Biochemist: The target is the chemotaxis protein CheW from an unclassified Armatimonadota bacterium.

Target sequence: MTEVATTTDELQLVVFRLADEEFAVEVGQVQEIVEMLAITRLPRAPHFIKGIINLRGKILPVIDLRERLGLPEQCTEAQRIVITRLEDQSVGMIVDAVTEVLRIPQATIEPPPQMVSDVSGAYLRGIGRLDGRLLILMDLTKVLSTEDAEALVAQPGGSESSNNDGG

Starting minibinder sequence: QLTVKEARRIFVRRLATFVDQLNRFYKRKAKGELEEPEKELARIVEENTDPMEQALSDRQAAVRAARQ

Structural biologist: The structures and the effects on binding are all computed predictions, with no experimental test behind them.

Biochemist: What does E53→K do in the binder's second helix?

Structural biologist: It scores about level with the starting design, which remains our template, the best design so far. Binder E53 lies against target P46 and hydrogen-bonds to the backbone of target H47. Lysine keeps the proline contact but loses the bond, while nearby packing shifts, so that bond seems dispensable here.

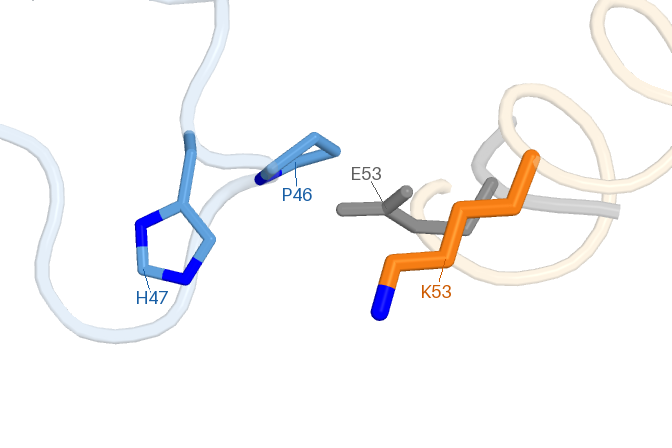
E53→K beside target P46 and H47, with the old side chain gray, the new one orange and target residues blue. Throughout, dashed lines are the polar contacts of just the one model drawn; only those that persist from model to model count as bonds in the text.

Biochemist: And L15→K, in the first helix?

Structural biologist: The modelled interface deteriorates. Binder L15 rests on target P61 and Q89, whereas the lysine mutant cannot be placed reliably. A charge is probably costly where leucine offers a nonpolar surface.

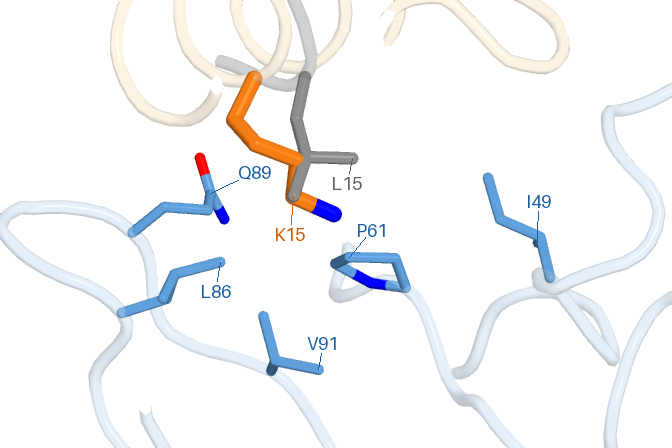
L15→K overlaid on the template's pose, near target P61, L86 and Q89.

Biochemist: What about an uncharged residue there, L15→Q?

Structural biologist: That is predicted to weaken binding greatly. Again, no dependable arrangement replaces the leucine's packing on target P61 and Q89. Charge alone cannot explain both mutants, so I infer that the site prefers a hydrophobic side chain.

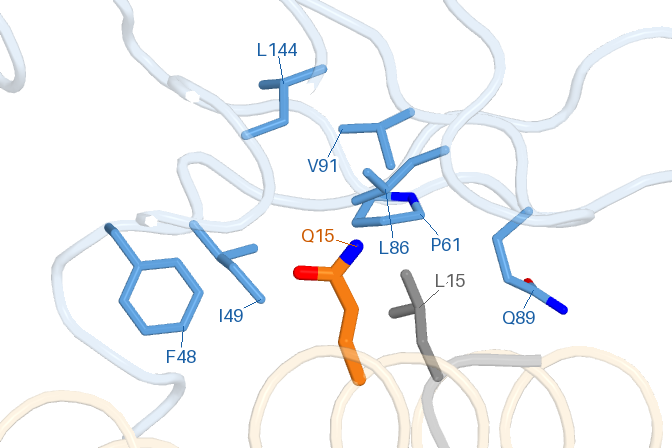
L15→Q among target I49, P61, L86, Q89 and V91.

Biochemist: How does Q60→R fare?

Structural biologist: The modelled interface is about as good as before, and the template stays. Binder Q60, on the second helix, touches target E147, and so does arginine. Opposite charges might suggest a salt bridge, but only packing appears.

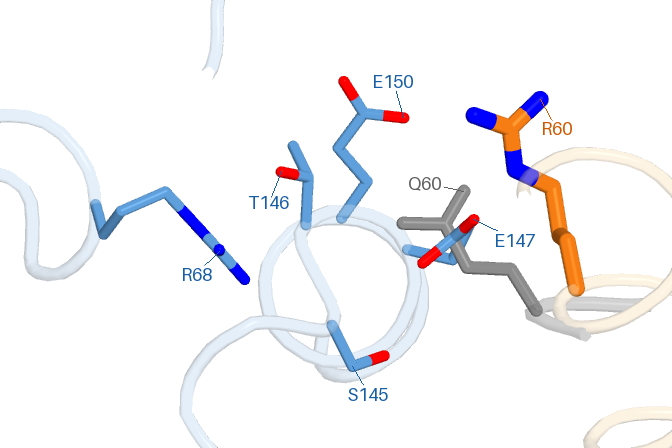
Q60→R near target S145, T146 and E147.

Biochemist: What happens with V45→R?

Structural biologist: It scores far below the template. Binder V45 sits on the second helix against target L42 and A45, and with arginine the docking becomes uncertain. Those nonpolar side chains presumably offer a charged group little compensation for the water it must shed.

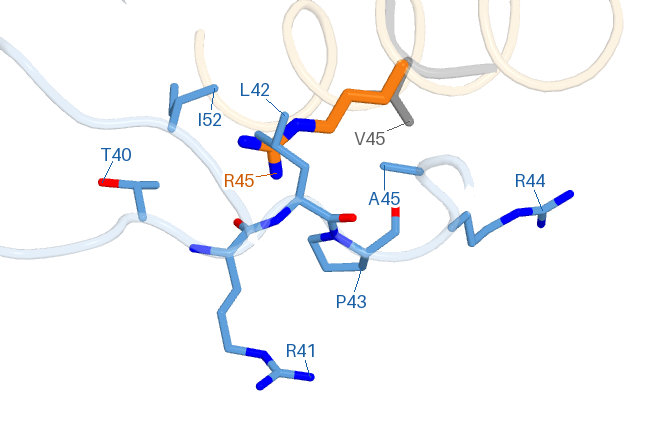
V45→R overlaid on the template's pose, near target L42, R44 and A45.

Biochemist: And V45→M at the same position?

Structural biologist: The modelled interface improves, and this mutant becomes the template. Methionine retains valine's contacts with target L42 and A45. Elsewhere, binder L41, M52 and E53 gain packing on target P43, F48 and H47, respectively, while binder T49 loses target A45. A longer, flexible, nonpolar chain may let the helix settle better along this target loop.

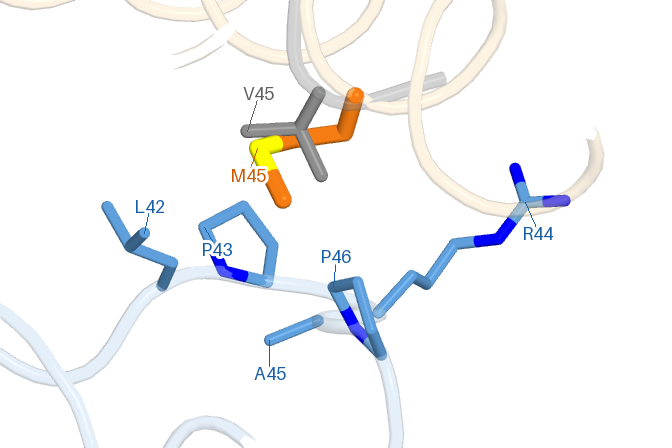
V45→M beside target L42, P43 and A45.

Biochemist: With M45 in place, what does E53→Y do?

Structural biologist: Predicted binding weakens sharply. In this template, binder E53 touches target P46 and H47 and hydrogen-bonds to both the backbone and side chain of that histidine. The tyrosine mutant has no trustworthy placement. Since lysine is tolerated in the starting design, the rigid ring may be the trouble, though the different templates cloud the comparison.

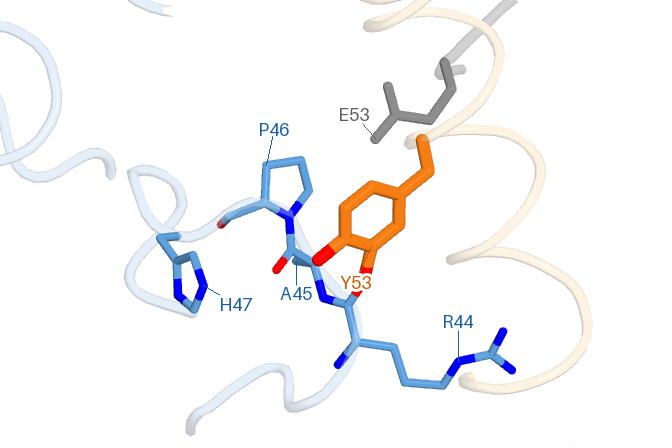
E53→Y beside target P46 and H47.

Biochemist: What about its neighbor, M52→Y?

Structural biologist: The modelled interface deteriorates severely. Binder M52 lies against target P46 and F48, but how the mutant would sit is unclear. Methionine can bend to fit around those rings, which a broad, stiff tyrosine may be unable to do.

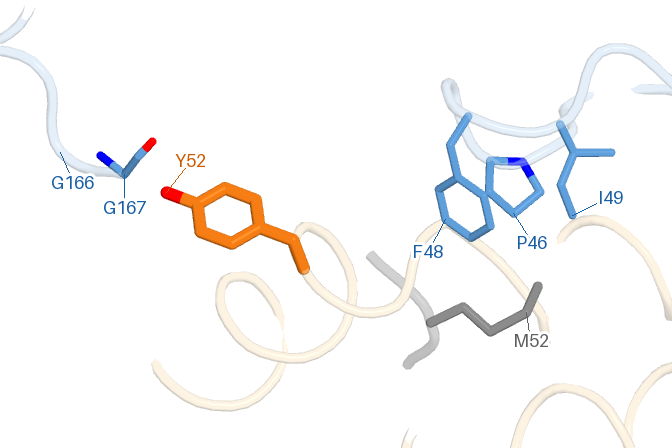
M52→Y overlaid on the template's pose, near target P46, F48 and I49.

Biochemist: How about R67→Q, near the binder's C-terminus?

Structural biologist: This mutant scores far below the template. Binder R67 donates a hydrogen bond to the backbone of target D118, and the glutamine version yields no convincing complex. The shorter chain might not reach, but one peripheral bond hardly explains so large a drop.

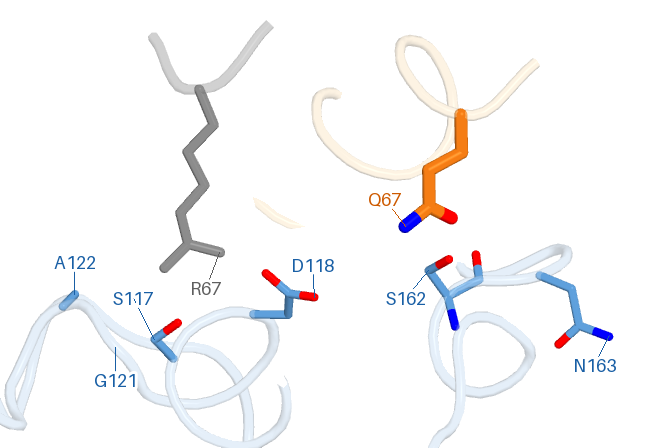
R67→Q overlaid on the template's pose, near target S117, D118 and G121.

Biochemist: What comes of N23→S?

Structural biologist: It is predicted to weaken binding substantially. Binder N23, on the first helix, touches target I59 and hydrogen-bonds to its backbone, in a strand. The mutant's position on the target is unresolved. Serine also makes hydrogen bonds, but it probably lacks the amide's reach and geometry.

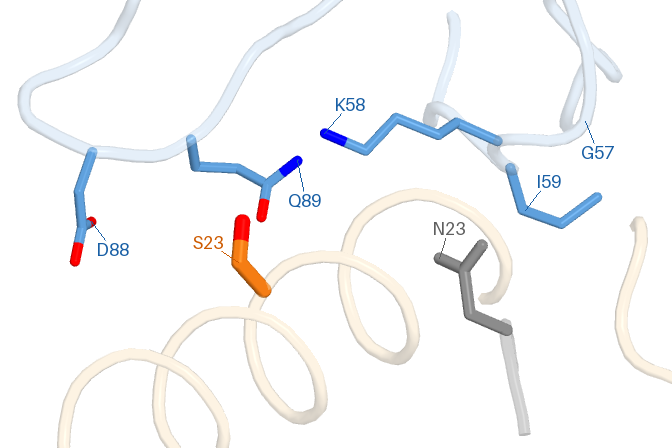
N23→S overlaid on the template's pose, near target G57, K58 and I59.

Biochemist: And F11→L?

Structural biologist: The modelled interface deteriorates greatly. The ring of binder F11 contacts target F48 and L144, and with leucine the complex is no longer well defined. Being hydrophobic seems insufficient here, and spanning those residues may take a broad aromatic surface.

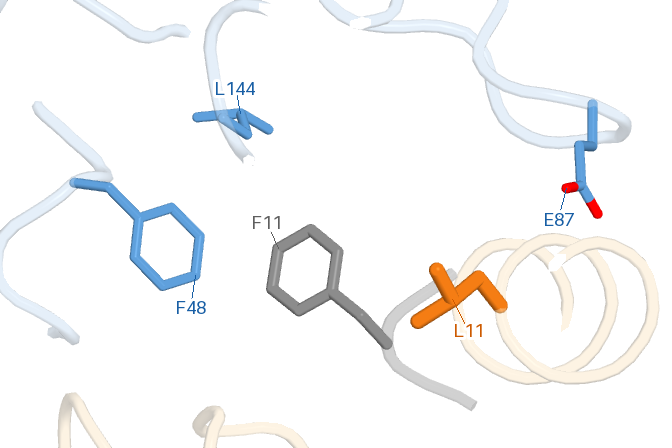
F11→L overlaid on the template's pose, near target F48 and L144.

Biochemist: What does M52→Q give?

Structural biologist: A mutant that scores far below the template. Glutamine approaches methionine in length and flexibility, yet no reliable fit replaces the packing on target P46 and F48. Taken with tyrosine, this suggests that both shape and nonpolar character matter.

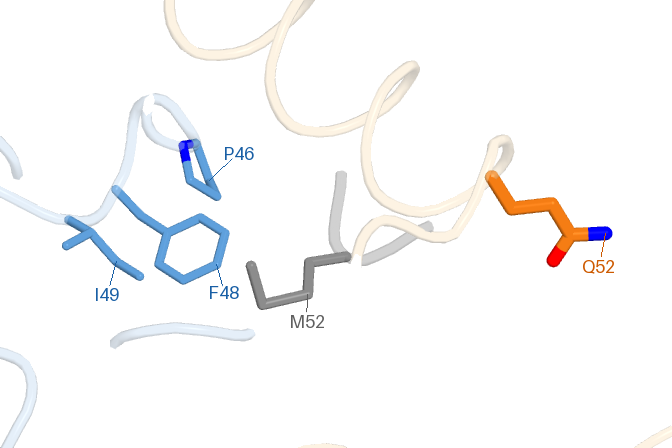
M52→Q overlaid on the template's pose, near target P46, F48 and I49.

Biochemist: How does Y26→R turn out?

Structural biologist: Binding is expected to weaken a great deal. Binder Y26, on the first helix, covers the target strand residues I52 and I59, while the arginine mutant's placement is doubtful. Isoleucines probably suit an aromatic face much better than a charged group.

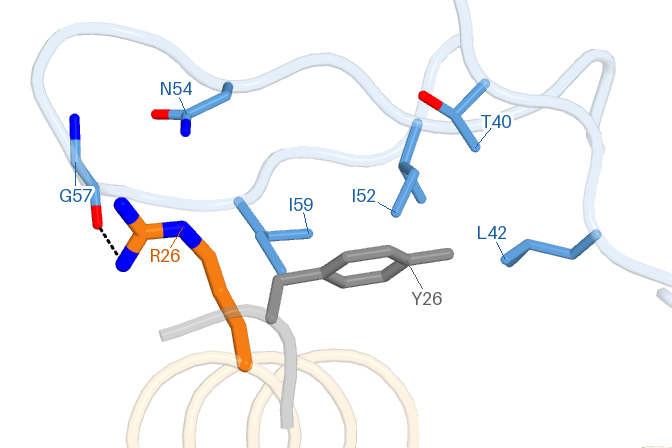
Y26→R beside target I52 and I59.

Biochemist: And L22→W, a helical turn away?

Structural biologist: It scores far below the template. Binder L22 touches target L42, and the tryptophan mutant finds no clear seat. Both side chains are hydrophobic, so crowding by the larger indole is a plausible cause.

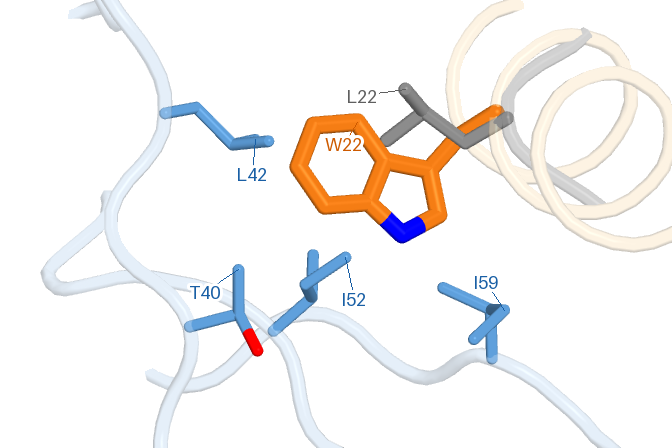
L22→W overlaid on the template's pose, near target L42, I52 and I59.

Biochemist: What about R8→Y, early in the first helix?

Structural biologist: That is predicted to strengthen binding, so Y8 joins M45 in the template. Binder R8 forms a salt bridge with target E87, and tyrosine trades it for packing against target S145. Salt bridges exposed to water often contribute little, so a ring lying on the target may be worth more.

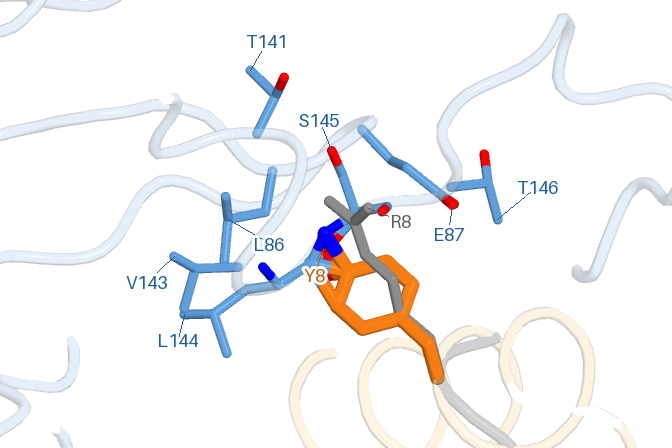
R8→Y near target E87 and S145, with the old binder overlaid on the new pose.

Biochemist: What does R59→W do?

Structural biologist: The modelled interface improves greatly, and the mutation is carried into the template. Binder R59, on the second helix, only grazes target K142, whereas tryptophan lies against target L144 and S145. The binder also shifts, and its R9 gains a salt bridge with target E87. The indole probably supplies missing nonpolar contact, though the repositioning may contribute too.

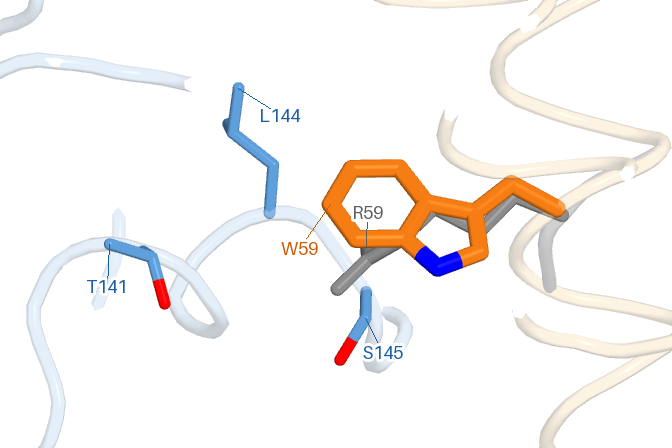
R59→W near target T141, L144 and S145, with the old binder overlaid on the new pose.

Biochemist: On that template, how does R67→L fare?

Structural biologist: Predicted binding is essentially unchanged, so arginine stays. Leucine gives up the hydrogen bond to the backbone of target D118 and touches target G121 instead. That bond is therefore not always needed. The contrast with glutamine could reflect compensating packing or a more forgiving template, and these mutants cannot separate the two.

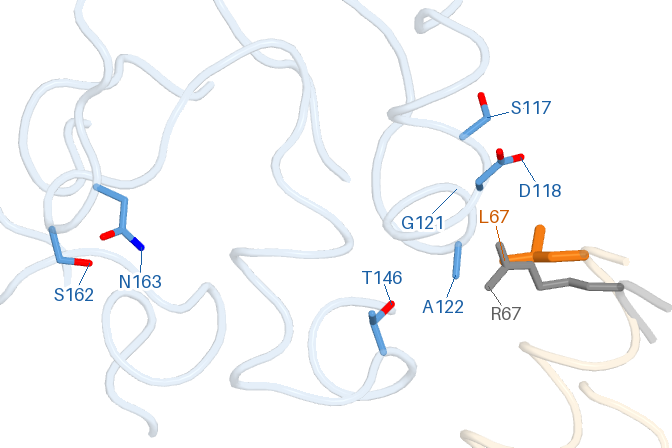
R67→L near target D118, G121 and A122.

Biochemist: And L22→V?

Structural biologist: It scores below the template. Binder L22 now only brushes target L42, I52 and I59, as does valine. The losses are nearby: binder N23 no longer bonds to the backbone of target I59, and binder Y26 loses its packing on that isoleucine. With tryptophan also disfavored, leucine may have the size that keeps these neighbors seated.

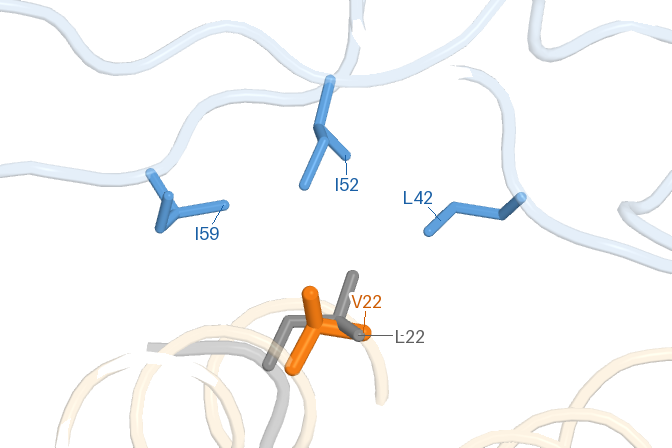
L22→V beside target L42, I52 and I59.

Biochemist: Which design is best overall?

Structural biologist: The one carrying R8→Y + V45→M + R59→W, which scores far above the start and has a confidently predicted interface. In this complex, binder Y8 lies against target E87 and hydrogen-bonds to its backbone, a change from its earlier contact with target S145.

Final sequence: QLTVKEAYRIFVRRLATFVDQLNRFYKRKAKGELEEPEKELARIMEENTDPMEQALSDWQAAVRAARQ

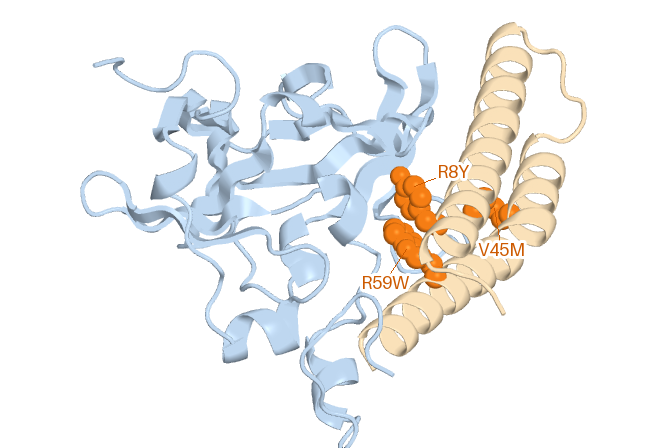
The whole final complex, with the target pale blue, the binder pale orange and the side chains from R8→Y + V45→M + R59→W as orange spheres.

Biochemist: So what does this target want from a binder?

Structural biologist: The predictions favor two helices presenting a closely fitted hydrophobic face. On the first, they favor aromatics at binder positions 8, 11 and 26, meeting target E87, the F48 and L144 pair, and the I52 and I59 pair, respectively. Leucine suits binder positions 15 and 22, and asparagine at 23 reaches the backbone of target I59.

On the second helix, they favor flexible methionines at binder positions 45 and 52, along the target loop from L42 to P46, and tryptophan at 59 against target L144 and S145, the mutation with the largest predicted gain. Binder E53, Q60 and R67 add polar contacts, although each tolerates a replacement in at least one template.

The predictions argue against charged or polar substitutes at binder positions 15, 26, 45 and 52, bulky rings at 22, 52 and 53, smaller side chains at 11, 22 and 23, and glutamine at 67. Added bulk appears useful where it reaches uncovered target surface, provided it leaves the neighboring contacts room to form.